Researcher: The target is a DUF4878 domain-containing protein from Janibacter: MKKIATIIAASALTIGLAGCGGGNDAEKTVETFGQALKDKDFKTVCDTIDPELVKTIEAGSPDGQSCADAMKASEDELTGEIGEDDEINIVKSEIAEDEKTATVTVKNKDDKEQDIKLKKVEDSWKITF

The starting design is a 71-residue minibinder: KKIKKKILKLLEAVVKNPGPTEEEKEEIEEFISEFTGEKYDLNDPEDIKTLKKALVKAIIAILIEIFFKNN

Here is the predicted structure of the unmutated complex.
């Protein structure tokens, strides 16, 4: 079973040689999200995540605070280090059979892989949990 | 581990209208105690306000850490 998943991932990498070198739209969303975080462009960060997640963040936030305002406030308090040299290293991506969900695997500075889940919302890929 | 989805579902339950039932409040309080190590009373408006703020911060931290957890 694990070996079958590995073969599928290798096939996805081969497909990437078809001249579309920048990846698929789900990968583009991941790149946009990561770059927006580095640029502290929290409006774009909120635009690239699942609208249901945005609504929930805003519902839990005081006084009609927007998603971008909540992220700015939390960035100052929760983490001082979205690293200035952090790279967005996409290793692979897989589009689910239903073409409504995707997983983009990225590699951080420690060579640890992280799976980023996306879902398709109104013809756009959005990062979700 | 599905901790991020549990945090999201917890925030959704706390912010829903007309709010959680008494049974849901007990379940939420038990989970929060396990997750944070702190005791909350969901009948206390100040505890709810503090909890919402903490959950929003946790969700945002998870989003940032997806890409940049490397320290």
């Amino acid at each position: 079973m694990k070996k079958i998943a590995t073969i599928i991932a290798a096939s996805a990498l081969t497909i990437g040689l078809a001249g579309c070198g920048g990846g698929n739209d789900a990968e583009k969303t991941v790149e946009t999200f990561g770059q927006a975080l580095k640029d502290k462009d929290f409006k774009t960060v909120c635009d690239t995540i699942d609208p249901e997640l945005v609504k929930t963040i805003e519902a839990g936030s005081p006084d009609g605070q927007s998603c971008a305002d909540a992220m700015k406030a939390s960035e100052d308090e929760l983490t001082g280090e979205i690293g200035e040299d952090d790279e967005i290293n996409i290793v692979k991506s897989e589009i689910a059979e239903d073409e409504k969900t995707a997983t983009v695997t990225v590699k951080n500075k420690d060579d640890k892989e992280q799976d980023i889940k996306l879902k398709k919302v109104e013809d756009s890929w959005k990062i979700t949990f | 581990k599905k901790i991020k989805k549990k945090i999201l579902k917890l925030l959704e339950a706390v912010v829903k209208n007309p709010g959680p039932t008494e049974e849901e409040k007990e379940e939420i309080e038990e989970f929060i105690s396990e997750f944070t190590g702190e005791k909350y009373d969901l009948n206390d408006p100040e505890d709810i306000k503090t909890l919402k703020k903490a959950l929003v911060k946790a969700i945002i931290a998870i989003l940032i850490e997806i890409f940049f957890k490397n320290n």

Where do they meet?

Modeller: The binder's third helix lies along a largely hydrophobic target surface that includes Phe33, Leu37, Ile57, Ile82 and Ile116. Its first helix meets target Leu53, Thr56 and Phe129. All structures and binding outcomes here are computed, not measured.

Researcher: Each round mutates the best design so far. The first brings K5F, I60W and A61Y. Lys5 touches target Phe129, Ile60 meets target Ala70, Met71 and Ser74, and Ala61 grazes target Leu78. Does the binder become less sticky?

Modeller: No, it is predicted to be about equally sticky, so the start stays. Phe5 keeps its contact, Trp60 reaches target Val45, Ile49 and Met71, and Tyr61 hydrogen-bonds to target Glu77's backbone. There seems to be room for bulk, without clear reward.

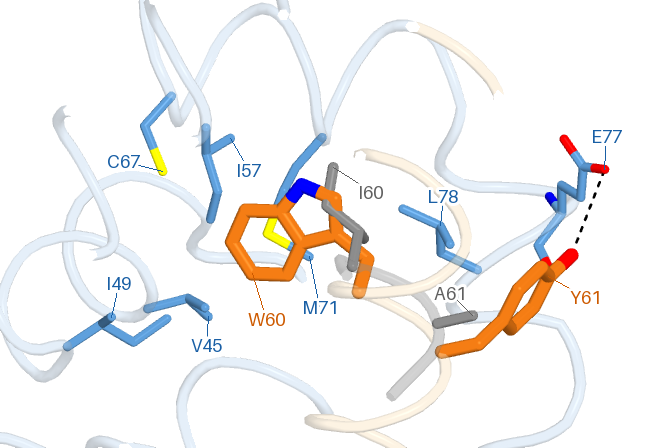
I60W and A61Y near target Ile49, Met71 and Glu77, with old side chains gray, new ones orange and target residues blue. In every panel, a dashed line is a polar contact in that particular model; some don't hold up in repeat predictions, and the text doesn't count them.

Researcher: Tell me whether K5R, E12Q and N70D affect binding. Lys5 contacts target Phe129, Glu12 rests on target Thr56, and Asn70 hydrogen-bonds to target Asp86.

Modeller: They don't appear to in the prediction, and none is kept. Gln12 still meets Thr56. Arg5 adds a hydrogen bond to Phe129's backbone, perhaps offset by Asp70 sitting near the like-charged target Asp110.

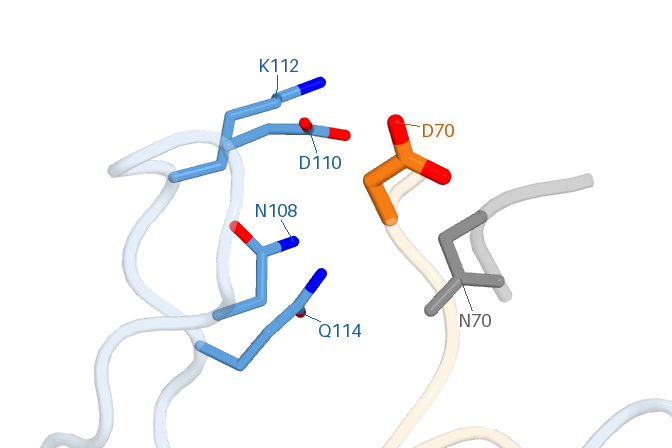
N70D near target Asn108 and Asp110, with the old binder laid onto the new pose.

Researcher: Do A61S, L63S and F67M make a weaker binder? Ala61 grazes target Leu78, Leu63 touches target Leu53 and Phe129, and Phe67 sits among target Val30, Phe33, Ile116 and Ile127.

Modeller: Yes, far weaker by prediction, with no reliable placement. Polar serine amid hydrophobic neighbours at 63 is a plausible cause, though no mutation is isolated.

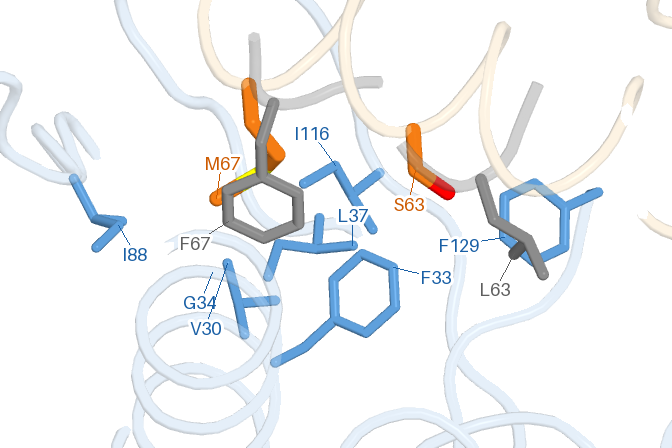
F67M and L63S near target Phe33, Ile116 and Phe129.

Researcher: How does binding shift, if at all, with K4F, L8I and F68Y? Lys4 touches target Phe129, Leu8 meets target Leu53, Thr56 and Phe129, and Phe68 lies against target Gly34, Leu37, Lys38, Ile82 and Asp86.

Modeller: Predicted binding hardly shifts, so the start remains. Phe4 keeps its contact. Tyr68 hydrogen-bonds to Gly34's backbone, but Ile8 loses Thr56 and other packing loosens, so the effects may cancel.

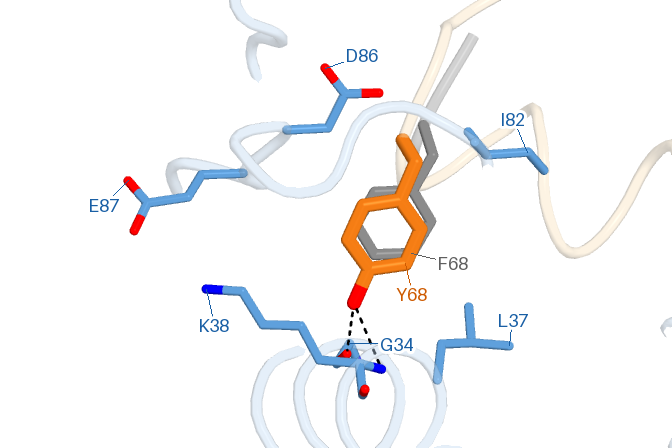
F68Y beside target Gly34, Leu37 and Ile82.

Researcher: With K52I, K57H and I60D, is it less sticky? Lys52 brushes target Gly60, Lys57 forms a salt bridge with target Glu77, and Ile60 contacts target Ala70, Met71 and Ser74.

Modeller: Yes, much less in the model, and the docking becomes uncertain. Burying aspartate at 60 is probably costly, and losing the salt bridge may contribute.

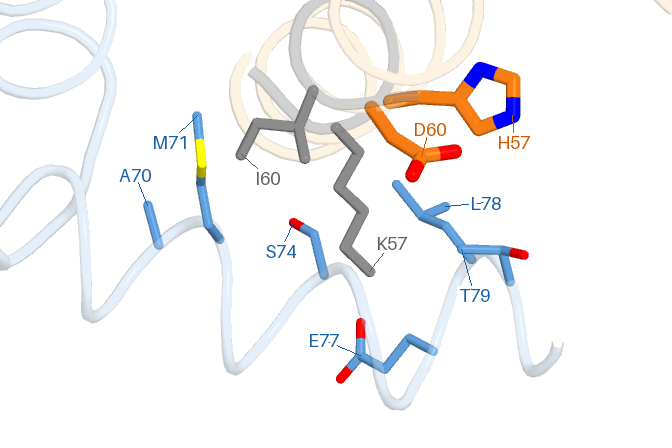
I60D and K57H near target Met71, Ser74 and Glu77, with the variant laid onto the earlier pose.

Researcher: Tell me whether E12F alone affects binding. Glu12 rests on target Thr56.

Modeller: It seems to: predicted binding weakens sharply, leaving no trustworthy arrangement. Glutamine was tolerated in an earlier combination, so the trouble is likely the bulky, nonpolar ring more than the lost charge.

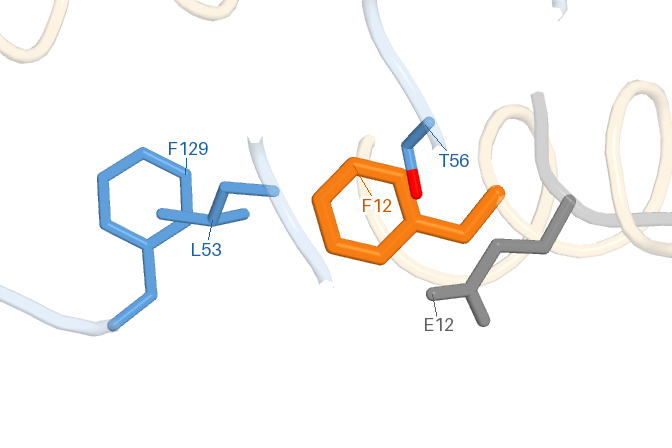
E12F near target Leu53, Thr56 and Phe129.

Researcher: Do V56N, I59V and I60V make it weaker? Val56 touches target Gly60, Ile59 meets target Ile57 and Phe129, and Ile60 lies by target Met71.

Modeller: Yes, it is predicted to be far weaker, without a settled position. Shortening two side chains and making a third polar may remove too much hydrophobic packing at once.

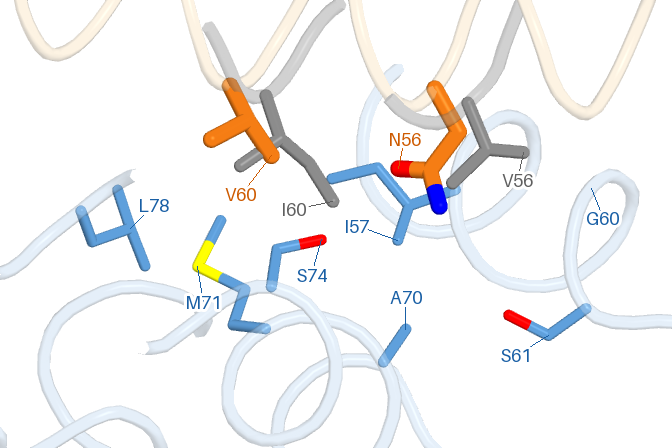
V56N and I60V near target Ile57, Gly60 and Met71.

Researcher: How does binding shift with I62Q, E65K and I66M? Ile62 touches target Phe129, Glu65 has no lasting partner, and Ile66 contacts target Ile116.

Modeller: It shifts upward in the prediction, and all three carry forward. Gln62 only skims Phe129, Met66 now leans on it, and Lys65 meets target Glu81. Swapping negative for positive beside that acid probably helps, though the credit can't be divided.

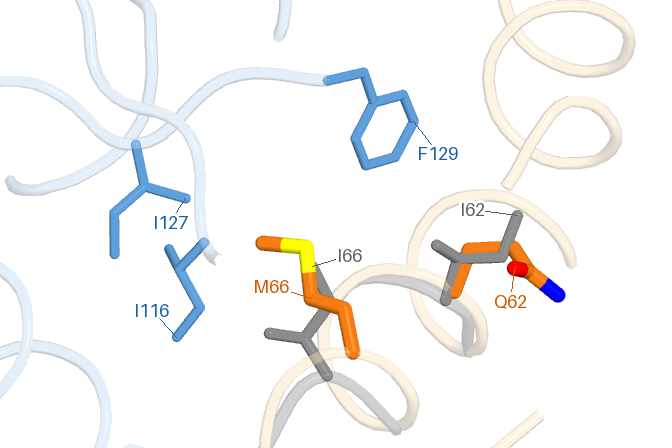
I66M and I62Q near target Ile116, Ile127 and Phe129.

Researcher: Does K16F make that design less sticky? Lys16, in a binder loop, has no regular target contact.

Modeller: Yes, predicted binding falls steeply. Phe16 reaches target Thr56, Ala59 and Gly60, but binder Lys4 loses target Phe129, and binder Leu8 loses target Leu53 and Thr56. The ring may lever the first helix out of place.

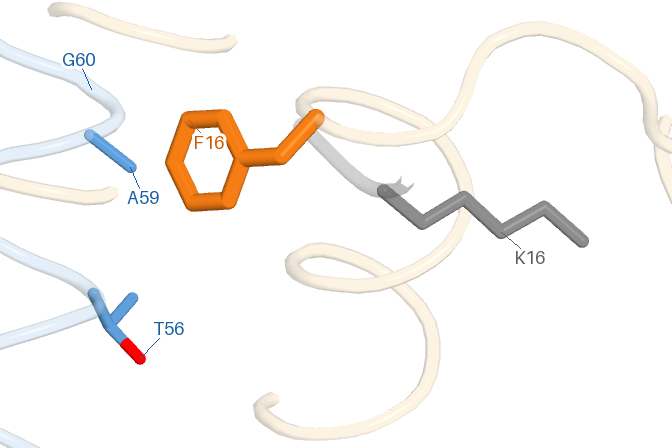
K16F beside target Thr56, Ala59 and Gly60.

Researcher: Tell me whether K5P, E12D and K52A affect binding. The old residues touch target Phe129, Thr56 and Gly60, respectively.

Modeller: They seem to: modelled binding weakens greatly, and no dependable complex emerges. Proline breaks helical hydrogen bonding and aspartate favors helices less than glutamate, so the first helix may suffer.

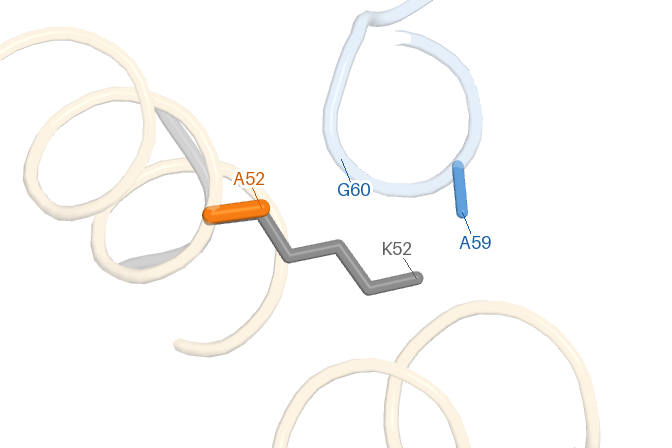
K52A near target Ala59 and Gly60.

Researcher: Do K52R, F67Q and K69L make a weaker binder? Lys52 touches target Gly60, and Phe67 nestles among target Val30, Phe33, Ile88 and Ile116. Lys69 meets target Glu81, and its backbone hydrogen-bonds to target Gln114.

Modeller: Yes, far weaker as computed, with the placement in doubt. Glutamine probably suits that greasy pocket poorly, and Leu69 also removes a positive charge near Glu81.

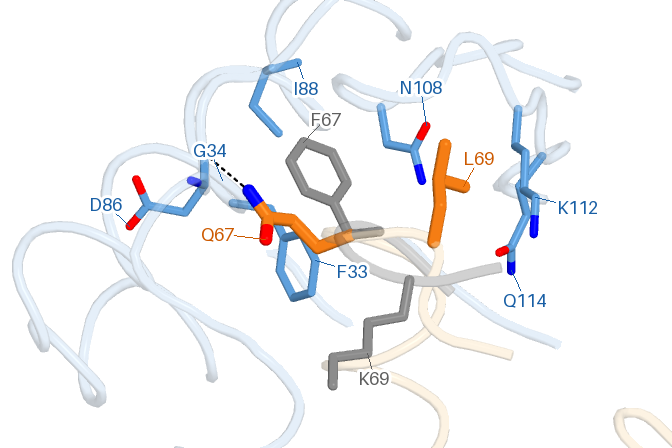
F67Q and K69L near target Phe33, Ile88 and Gln114.

Researcher: How does binding shift with F68Y alone? Phe68 contacts target Leu37, Lys38, Ile82 and Asp86.

Modeller: It doesn't noticeably shift in the prediction, so Phe68 stays. Tyrosine again hydrogen-bonds to target Gly34's backbone, but the Lys38 contact goes. The new bond may merely repay the hydroxyl's lost water contacts.

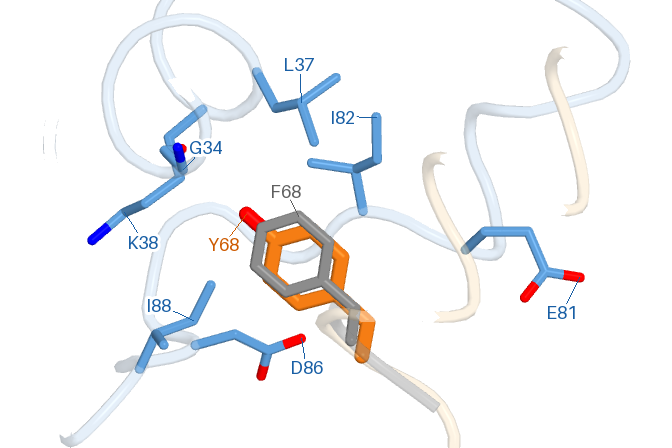
F68Y among target Gly34, Leu37 and Asp86.

Researcher: With L51A, is it less sticky? Leu51, in the binder's third helix, has no persistent target contact.

Modeller: No, it is predicted to be stickier, and the mutation is kept. Ala51 has no steady partner either, so contacts don't explain the gain.

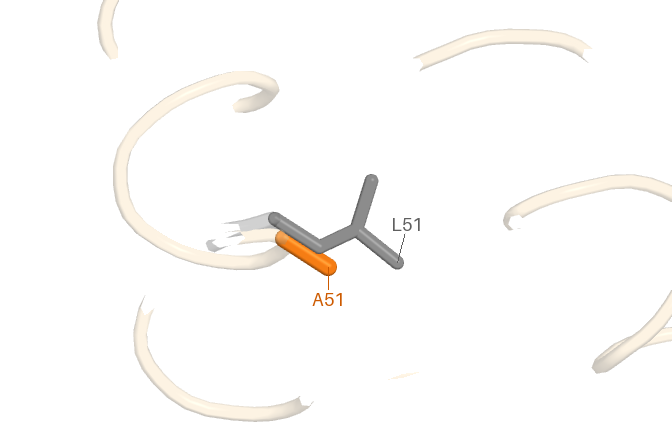
L51A, with no target residue close enough to draw.

Researcher: Tell me whether F68I affects binding. Phe68 sits against target Leu37, Lys38, Ile82 and Asp86.

Modeller: It doesn't appear to in the model, and isn't adopted. Ile68 loses that packing, while its backbone hydrogen-bonds to target Asn108 and binder Phe67 picks up Leu37. Neighbours may compensate for the missing ring.

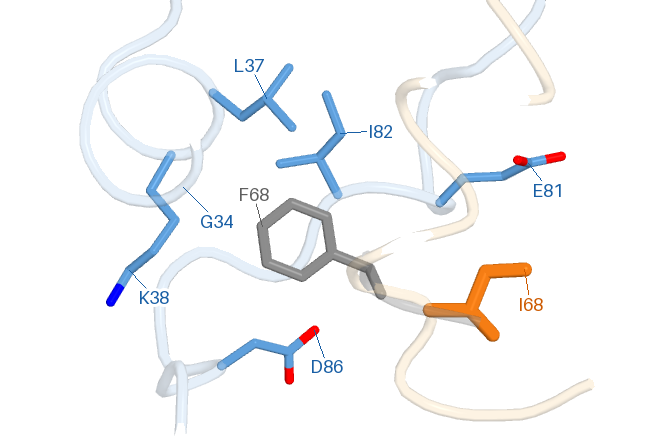
F68I near target Leu37, Lys38 and Ile82.

Researcher: Do F35Q, K65R and F67V make it weaker? Phe35 has no steady target contact, Lys65 grazes target Glu81 and Gln114, and Phe67 touches target Val30, Phe33, Gly34, Ile88 and Ile116.

Modeller: No, predicted binding is stronger, and all three are kept. Gln35 still has no partner. Arg65 forms a salt bridge with Glu81, Val67 retains Phe33 and Ile88, and the backbones of Arg65 and binder Met66 hydrogen-bond to Gln114. A smaller hydrophobic residue at 67 may let the helix settle better, but its share isn't isolated.

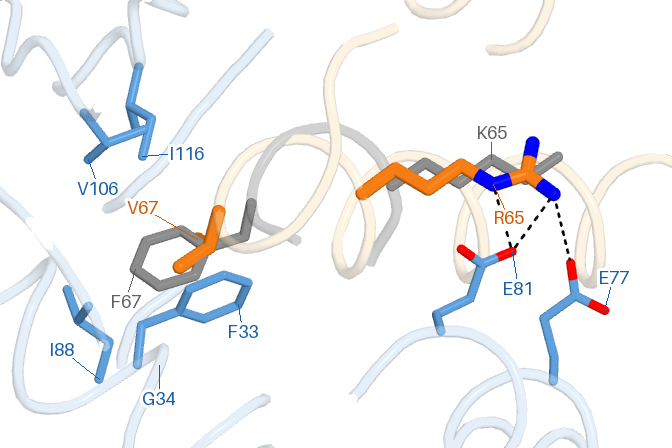
F67V and K65R near target Phe33, Glu81 and Ile88.

Researcher: How does binding shift with V15A? Val15 rests on target Ala59.

Modeller: It shifts far downward in the prediction. Ala15 still touches Ala59, but binder Lys5 loses target Phe129. Valine may brace the first helix, though the contacts only partly explain so large a drop.

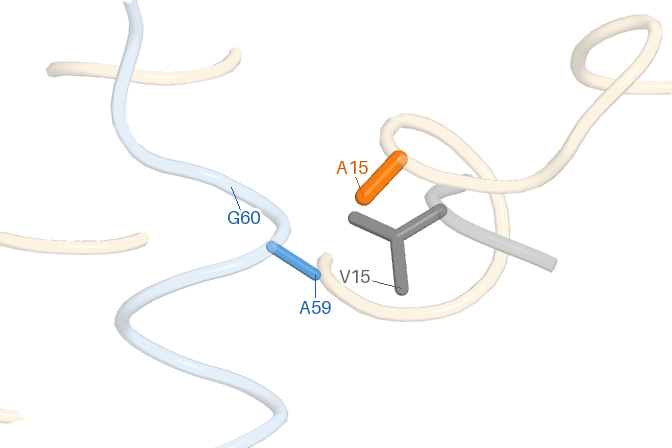
V15A beside target Ala59 and Gly60.

Researcher: With K57R, Q62M and R65Y, is it less sticky? Lys57 skims target Ser74, Gln62 brushes target Phe129, and Arg65 pairs with target Glu81.

Modeller: Yes, it is predicted to be less sticky. Arg57 gains a salt bridge with target Glu77, and Met62 contacts Phe129 as binder Met66 loses it. Tyr65 touches Glu81 but gives up the salt bridge and the backbone bond to target Gln114, which may outweigh the gains.

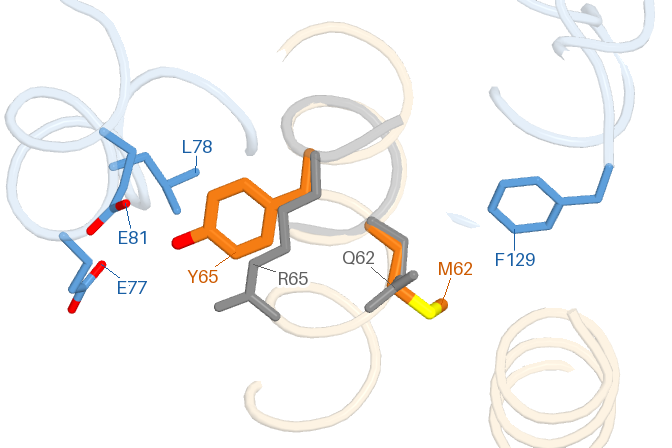
R65Y and Q62M near target Glu81 and Phe129.

Researcher: Tell me whether I59T, I64V and F68Y affect binding. Ile59 meets target Ile57 and Phe129. Ile64 touches target Leu37, Leu78, Glu81 and Ile82, and Phe68 spans target Gly34, Leu37, Lys38, Ile82, Asp86 and Ile88.

Modeller: They don't appear to by prediction, so none is kept. Thr59 and Val64 retain the same partners, probably helped by their similar branched shapes. Tyr68 adds target Glu87 and its familiar hydrogen bond to Gly34.

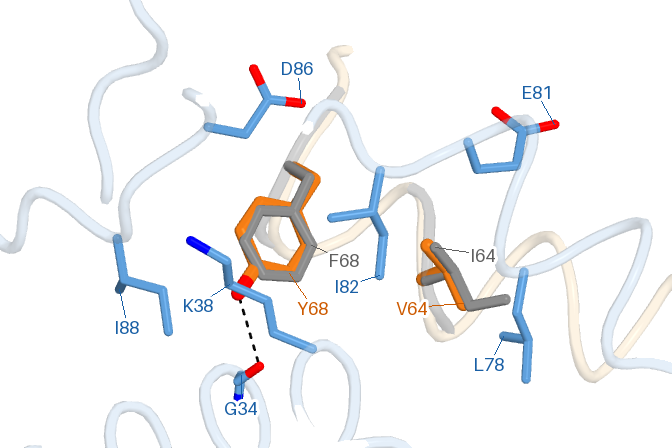
F68Y and I64V near target Gly34, Leu78 and Ile82.

Researcher: Which design is best overall?

Modeller: The one carrying F35Q, L51A, I62Q, E65R, I66M and F67V. It has a confidently modelled interface and is predicted to bind far better than the start: KKIKKKILKLLEAVVKNPGPTEEEKEEIEEFISEQTGEKYDLNDPEDIKTAKKALVKAIIAQLIRMVFKNN

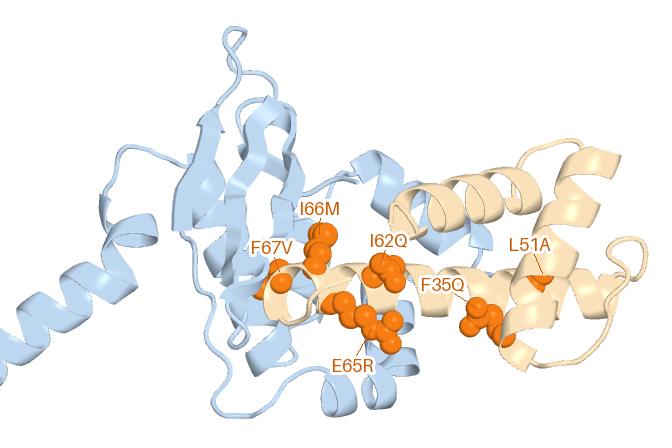
The final complex, with the target pale blue, the binder pale orange and side chains that differ from the start as orange spheres.

Researcher: What does this target want from a binder?

Modeller: The predictions favor a mostly hydrophobic third-helix face at binder positions 56, 59, 60, 63, 64, 66, 67 and 68. Valine can suffice at 67, against target Phe33 and Ile88, and 68 accepts phenylalanine, tyrosine or isoleucine. They also favor a positive residue at 65 facing target Glu81, alanine over leucine at 51, and valine over alanine at 15, with binder Leu8 against target Leu53 and Phe129.

They disfavor phenylalanine at 12 or 16. On evidence from combined mutations only, they also disfavor proline in the first helix and polar residues at 56, 60, 63 or 67, although threonine is tolerated at 59. Extra contacts alone don't reliably improve predicted binding.